Engineer: This site on Protein SchB mixes acidic side chains with arginines and a little nonpolar surface. How does a helical minibinder satisfy charges of both signs so close together?

The target sequence is MTEQQARIVAFDDVPPNRRRGGDVRALLTPTTAGATSGFMGVAVVRPGERISEHYHPYSEEFVYVTAGAFEVDLDDVPHPLRTGQGLLIPKDVRHRFRNTGDVEARLVFHLGPLAPRPDLGHVDTEETDETAPAGVVS

The starting binder is SSESESELSEEEAEEEEERLVAQAKRAARSAFALIEMAKKAKDRGRFRELVRKAERQLRRMKRAQAKMKKPENKKAFQKVIDDVEERLKEVKKQ

The two are predicted to dock like this:
Amino acid sequence: MTEQQARIVAFDDVPPNRRRGGDVRALLTPTTAGATSGFMGVAVVRPGERISEHYHPYSEEFVYVTAGAFEVDLDDVPHPLRTGQGLLIPKDVRHRFRNTGDVEARLVFHLGPLAPRPDLGHVDTEETDETAPAGVVS
Amino acid sequence: SSESESELSEEEAEEEEERLVAQAKRAARSAFALIEMAKKAKDRGRFRELVRKAERQLRRMKRAQAKMKKPENKKAFQKVIDDVEERLKEVKKQ
């Protein structure tokens, strides 16, 4: 039996995670691909949407914008971030990605090192009621 | 156990103090930046949004300061809080 440590994972084969807004898909993780040092994914954010504010207590986050543009709030200070730009978010820095434009925006993200457990990897900090449930969820 | 909690608590308390100080410093830096941006804002909606965000950072500073255990840290950050409050008062006059 061949052990396959590397794995090609298509965006379309990963279900969207919309918990923080947008369409966020972790493609290369310990579970999907045997990653040991971090994980990588893609976020797709439509006009007027956002990825709600959070921070990573164990990981740095490396971001590259592949389409469109964002306003990224780093500890509430807004910064423009456009196609072709990279951003390093240090651990503990709160960040929110807002698509304030009129076209779909996309980024690739990588977090490393891994938190000791997945549930410790993100701390949600959004203070608005925009996180209220969007209809019935079951 | 109280020994386990006491010993880990001391190391964890020092790490938590450092984390709280770092949080307060970041919040202060953000508050000052947001206030400076608000001074330059020409749109009333933008101005109000920036002031609201600076006030949010001020609240974060206060929450972090309240959890600090070392009196010298609390005292140092009280001076920063007072400065931010004064600057917010000044910018709201425009």
């Amino acid at each position: 039996m061949t052990e396959q440590q590397a794995r090609i994972v298509a965006f379309d084969d990963v279900p969207p995670n919309r918990r923080r807004g947008g369409d966020v898909r972790a493609l290369l993780t310990p579970t999907t691909a045997g990653a040991t040092s971090g994980f990588m994914g893609v976020a797709v954010v439509r006009p007027g949407e956002r990825i709600s504010e959070h921070y990573h207590p164990y990981s740095e986050e490396f971001v590259y914008v592949t389409a469109g543009a964002f306003e990224v709030d780093l500890d509430d200070v807004p910064h423009p971030l456009r196609t072709g730009q990279g951003l390093l978010i240090p651990k503990d820095v709160r960040h929110r990605f807002r698509n304030t434009g009129d076209v779909e925006a996309r980024l690739v993200f990588h977090l490393g090192p891994l938190a000791p457990r997945p549930d410790l990897g993100h701390v949600d900090t959004e203070e608005t009621d925009e996180t209220a449930p969007a209809g019935v969820v079951s | 156990s109280s020994e386990s909690e006491s010993e880990l608590s001391e190391e964890e308390a020092e790490e938590e103090e450092e984390r709280l100080v770092a949080q307060a410093k970041r919040a202060a830096r953000s508050a000052f930046a947001l206030i400076e941006m608000a001074k330059k804002a020409k749109d009333r909606g933008r101005f109000r949004e920036l002031v609201r965000k600076a006030e949010r950072q001020l609240r974060r500073m206060k929450r972090a300061q309240a959890k600090m255990k070392k009196p010298e840290n609390k005292k140092a950050f009280q001076k920063v809080i007072d400065d931010v409050e004064e600057r917010l008062k000044e910018v709201k006059k425009q």

Analyst: It begins with helix 1 along the target's Asp75, Val77 and Pro78, and helix 2 facing Asp73, Asp76 and nearby arginines. All structures and outcomes here are computed, not measured.

Engineer: The first step puts glutamine in place of the binder's Arg19, which has no lasting contact with the target. What happens?

Analyst: Predicted affinity is essentially unchanged, so the starting design remains the baseline. Glutamine makes no stable contact either.

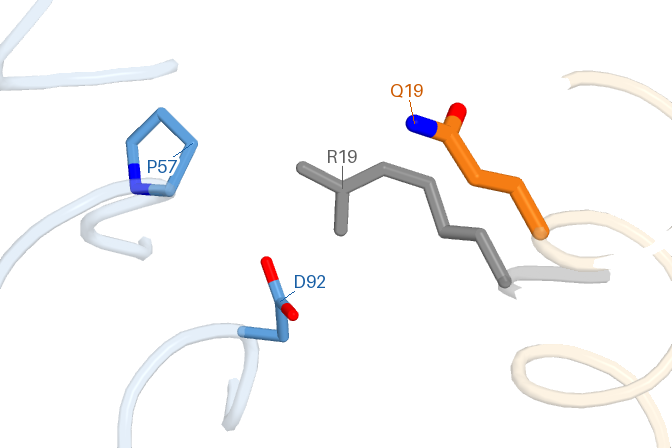
Glutamine in place of Arg19, with target Pro57 and Asp92; in close-ups the old side chain is gray, the new one orange and the target blue. Dashes in these pictures mark polar contacts in a single prediction; only those that persist from model to model count as bonds in the text.

Engineer: What about glutamate in place of the binder's Leu34, which rests against target Asp76 and Val77 from helix 1?

Analyst: Predicted affinity is lower, and the baseline stays. The variant has no reliable pose, but a carboxylate plausibly suits neither a valine nor another acid.

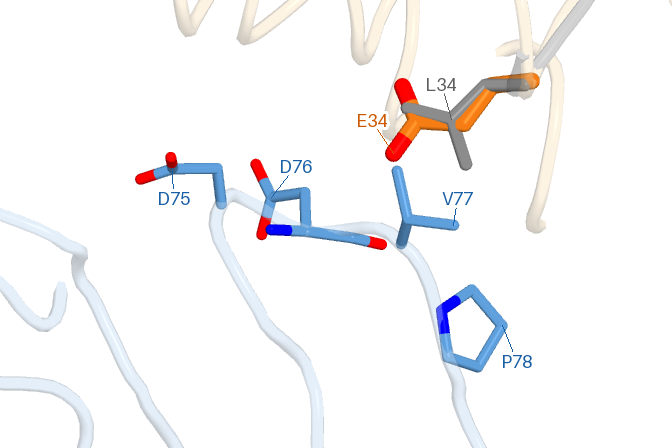
Glutamate in place of Leu34, overlaid on the earlier pose, with target Asp75, Asp76, Val77 and Pro78.

Engineer: On helix 2, Gln57 lies against target Asp76 and hydrogen-bonds to both it and Arg94. And with lysine in its place?

Analyst: Leucine's neighbor helix keeps its glutamine, because predicted affinity is much lower. No dependable pose emerges. An amide can donate a hydrogen bond to aspartate and accept one from arginine, whereas lysine only donates and probably repels Arg94.

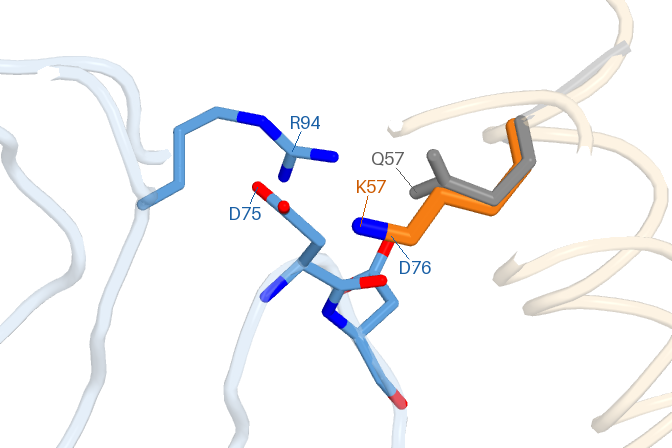
Lysine in place of Gln57, overlaid on the earlier pose, with target Asp75, Asp76 and Arg94.

Engineer: Next is isoleucine in place of Ala33, a helix 1 residue that only grazes target Val77.

Analyst: Predicted affinity is higher, and this becomes the baseline. Isoleucine nestles against Val77, likely burying nonpolar surface that alanine is too short to cover.

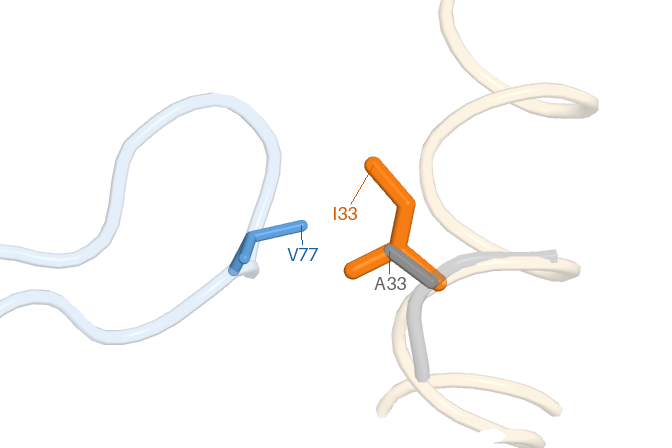
Isoleucine in place of Ala33, with target Val77.

Engineer: Two mutations come together on helix 2: tyrosine in place of Leu50, and arginine in place of Lys53. The leucine just brushes target Pro78, while the lysine forms a salt bridge with Asp73 and leans on Asp76, near Arg96 and Arg98.

Analyst: The pair gives much higher predicted affinity, and both join the baseline. Tyr50 still only brushes Pro78. Arg53 bridges both aspartates and hydrogen-bonds to the Asp76 backbone, although binder Arg56 loses its salt bridge to target Glu127. Arginine's broad, hydrogen-rich tip may explain the gain, but this step cannot separate the two mutations.

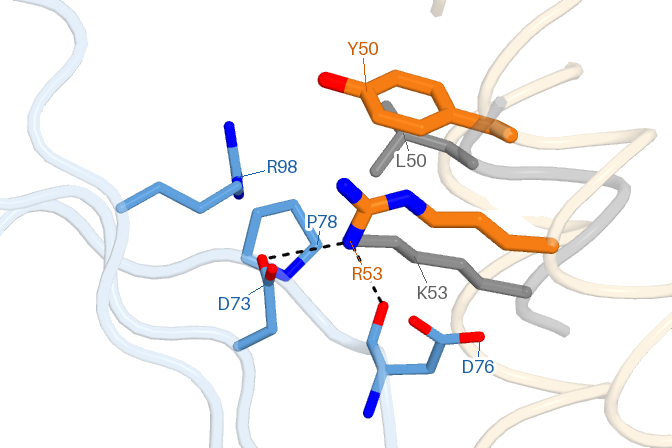
Tyrosine in place of Leu50 and arginine in place of Lys53, with target Asp73, Asp76, Pro78 and Arg98.

Engineer: How does lysine fare in place of Glu72, on helix 3 and without steady target contact?

Analyst: Predicted affinity hardly moves, and the baseline holds. Lysine finds no partner either, which probably makes the charge reversal immaterial.

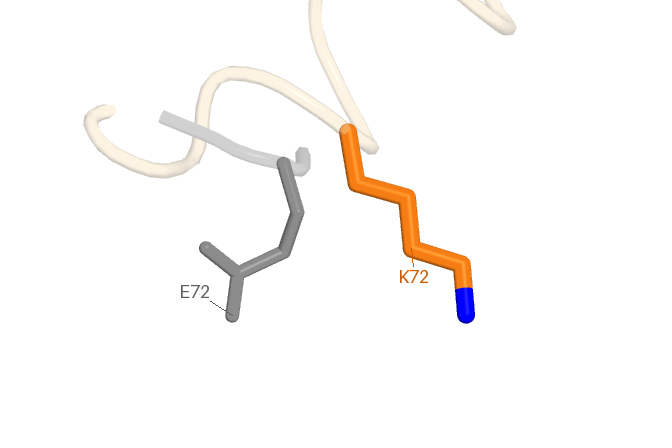
Lysine in place of Glu72, with no target residue near enough to draw.

Engineer: Met37 on helix 1 sits against target Pro78. What does arginine do in its place?

Analyst: It leaves predicted affinity about level and is not carried forward. Arginine hydrogen-bonds to the Pro78 backbone, while binder Tyr50 settles against that proline, perhaps making up for the methionine.

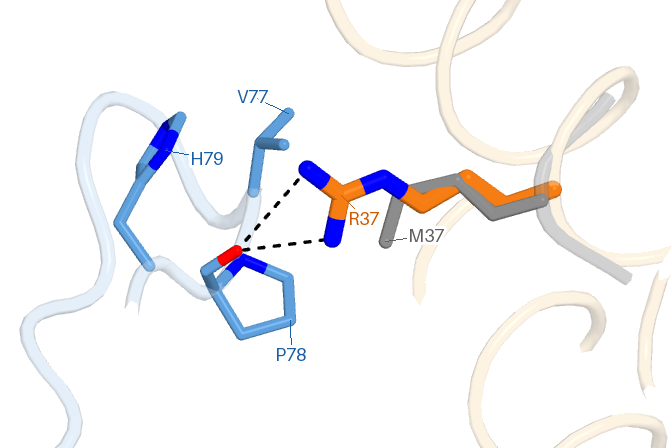
Arginine in place of Met37, with target Val77, Pro78 and His79.

Engineer: And lysine in place of the binder's Leu34, which in this baseline contacts target Val77?

Analyst: Predicted affinity is far lower, so leucine stays. The pose is too uncertain to read. Since both charges lose here, the likely need is a nonpolar side chain against the valine.

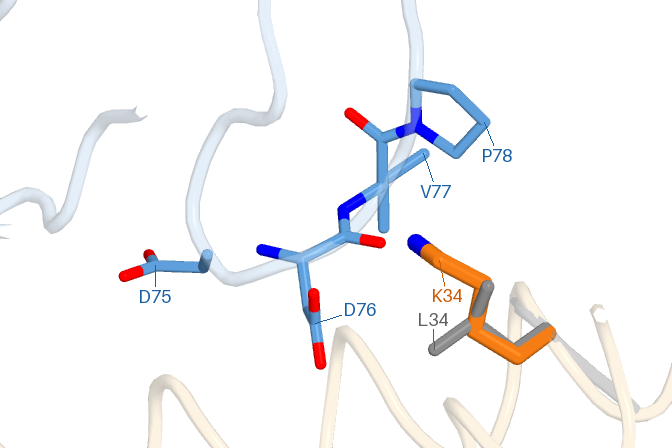
Lysine in place of Leu34, overlaid on the earlier pose, with target Asp75, Asp76, Val77 and Pro78.

Engineer: This step puts aspartate in place of Arg53 and tryptophan in place of Arg60. Arg53 bridges target Asp73 and Asp76; Arg60, also on helix 2, pairs with target Glu53, lies along Arg94 and hydrogen-bonds to the Thr125 backbone.

Analyst: Together they bring much lower predicted affinity, and neither is kept. Binder Asp53 faces the like charge of Asp76. Trp60 touches Arg94 and Thr125 without the polar bonds, although binder Arg56 picks up target Glu53. Lost salt bridges are a plausible cause, but the blame cannot be divided.

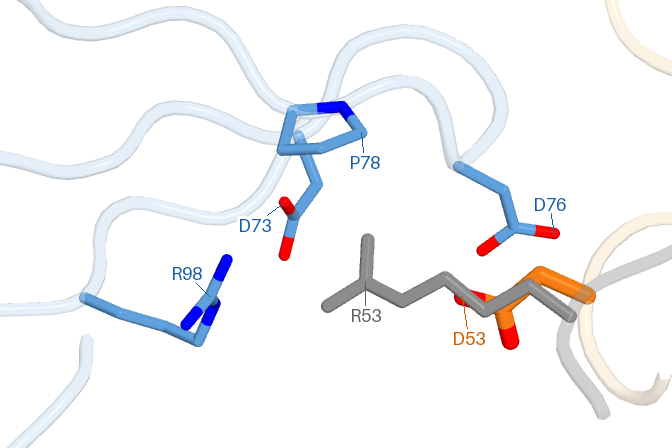
Aspartate in place of Arg53, with target Asp73, Asp76, Pro78 and Arg98.

Engineer: What if the only mutation is tyrosine in place of Arg53, the partner of those two aspartates?

Analyst: Predicted affinity is far lower, and arginine remains. Tyrosine contacts Asp76 but lacks both salt bridges and the backbone hydrogen bond. A new pairing of binder Arg46 with target Glu71 does not compensate, suggesting that position 53 needs more than bulk.

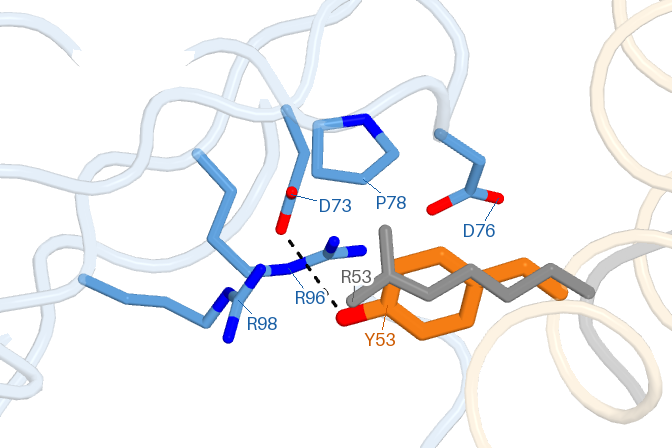
Tyrosine in place of Arg53, with target Asp73, Asp76, Pro78, Arg96 and Arg98.

Engineer: Consider arginine in place of the binder's Gln57, the link between target Asp76 and Arg94.

Analyst: The result is lower predicted affinity, so the baseline stands. Arg57 gains a salt bridge to Asp76, but binder Arg53 loses its own, and the new charge sits near Arg94. As with lysine, a cation seems a poor substitute for an amide that serves both neighbors.

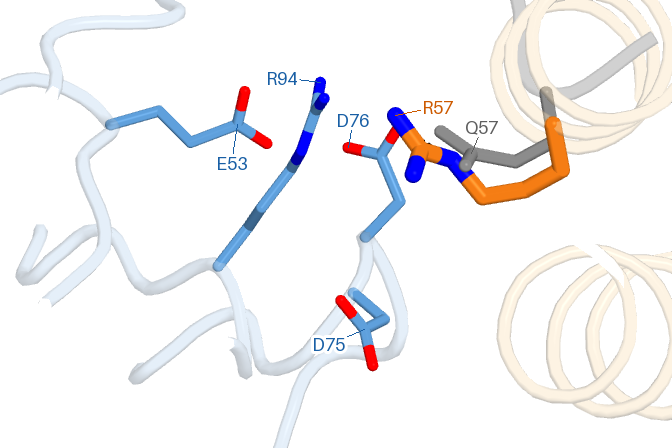
Arginine in place of Gln57, with target Glu53, Asp75, Asp76 and Arg94.

Engineer: Now take alanine in place of Ser30 with lysine in place of Arg53. The helix 1 serine hydrogen-bonds to the backbone of target Asp75, and the arginine holds Asp73 and Asp76.

Analyst: Predicted affinity is much lower, and both are dropped. Alanine has no hydroxyl and only skims Asp75 and Val77. Lysine keeps the Asp73 salt bridge but neither polar bond to Asp76. Either loss could matter, or both.

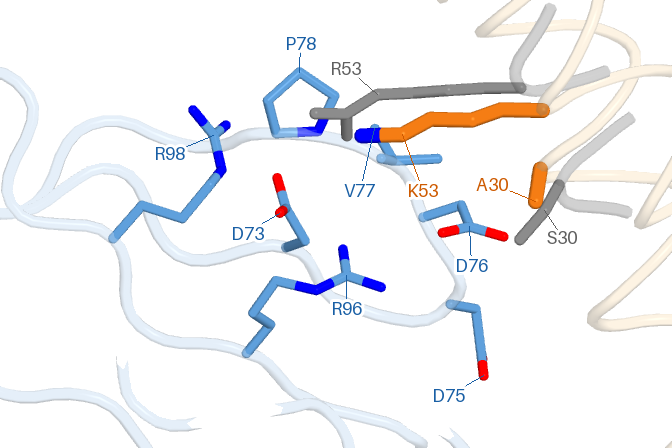
Alanine in place of Ser30 and lysine in place of Arg53, with target Asp73, Asp75, Asp76, Val77, Pro78, Arg96 and Arg98.

Engineer: What follows from arginine in place of Glu85, a helix 3 residue with no persistent target contact?

Analyst: There is no clear change in predicted affinity, and the baseline is retained. Arginine also fails to engage the target.

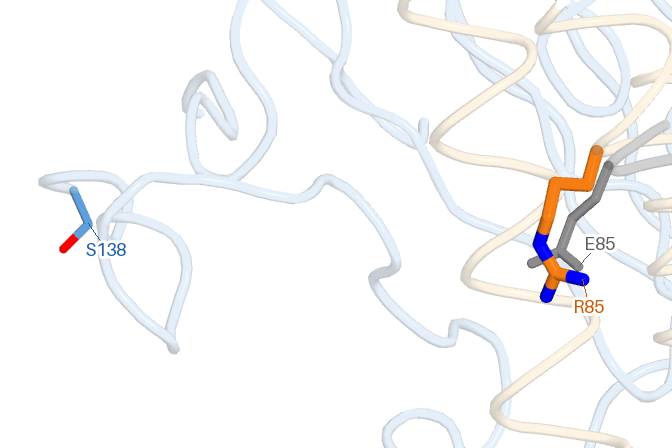
Arginine in place of Glu85, with target Ser138.

Engineer: And phenylalanine in place of the binder's Met37, against target Pro78?

Analyst: Predicted affinity is much the same, so methionine stays. The ring meets both Val77 and Pro78, and the contacts do not explain why that brings no gain.

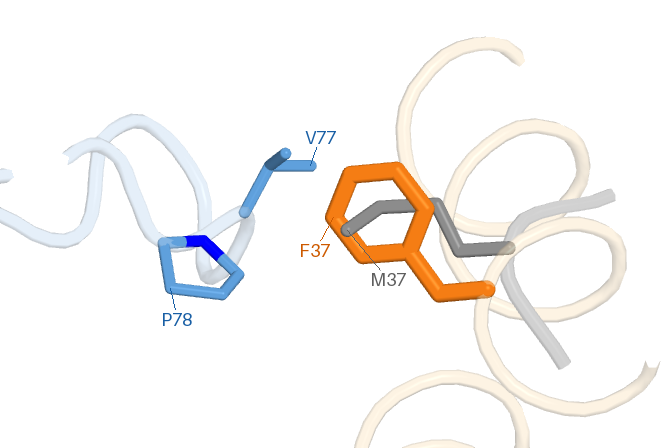
Phenylalanine in place of Met37, with target Val77 and Pro78.

Engineer: Here tyrosine goes in place of Ile33, which contacts target Val77, and leucine in place of Arg53, which binds Asp73 and Asp76.

Analyst: Far lower predicted affinity leaves the baseline as it is. No trustworthy pose is found. Leucine cannot form salt bridges and tyrosine might crowd the valine, but their separate effects are unknown.

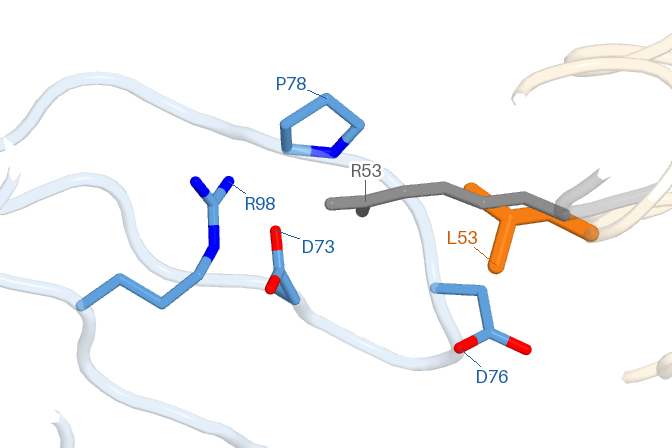
Leucine in place of Arg53, with target Asp73, Asp76, Pro78 and Arg98.

Engineer: Arg26 on helix 1 lies against target Asp75 and Asp92, with a salt bridge to the first and a hydrogen bond to the second's backbone. What about histidine in its place?

Analyst: Predicted affinity is lower, and arginine is kept. Histidine only touches Asp75, probably because it is shorter and mostly uncharged.

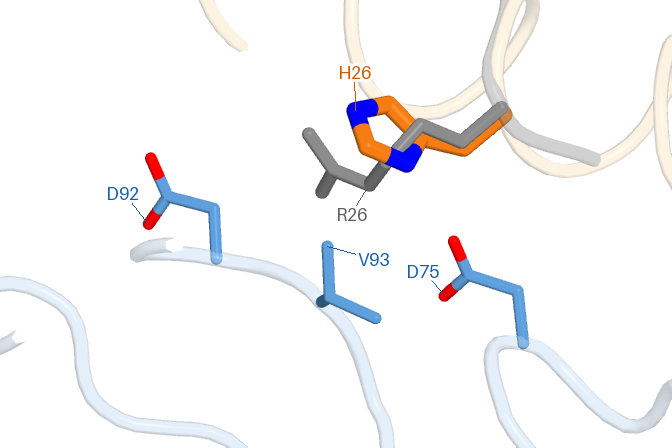
Histidine in place of Arg26, with target Asp75, Asp92 and Val93.

Engineer: Which design comes out best, then?

Analyst: The one carrying Ile33, Tyr50 and Arg53, with much higher predicted affinity than the start and a confidently modelled interface.

Its sequence is SSESESELSEEEAEEEEERLVAQAKRAARSAFILIEMAKKAKDRGRFREYVRRAERQLRRMKRAQAKMKKPENKKAFQKVIDDVEERLKEVKKQ

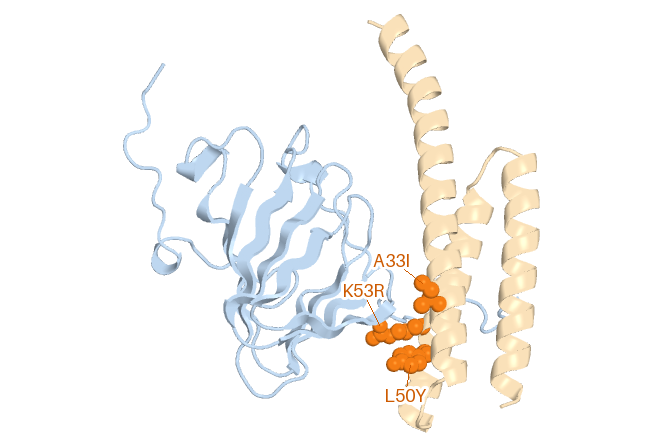
The whole final complex, with the target pale blue, the binder pale orange and side chains that differ from the start as orange spheres.

Engineer: What does this target want from a binder?

Analyst: The predictions favor arginine at binder position 53 for target Asp73 and Asp76, arginine at 26 for Asp75 and Asp92, and a neutral amide at 57 between Asp76 and Arg94. They favor aliphatic side chains at 33 and 34 against Val77, while 37 is tolerant. Binder Ser30 bonds to the Asp75 backbone and Arg60 pairs with target Glu53, though neither is varied alone, and the binder's Arg59 and Arg63 pair with Glu127 but are never varied. They argue against either charge at 34, a cation at 57, and giving up the arginines at 26 or 53, and they show little to gain from changing charges away from the interface.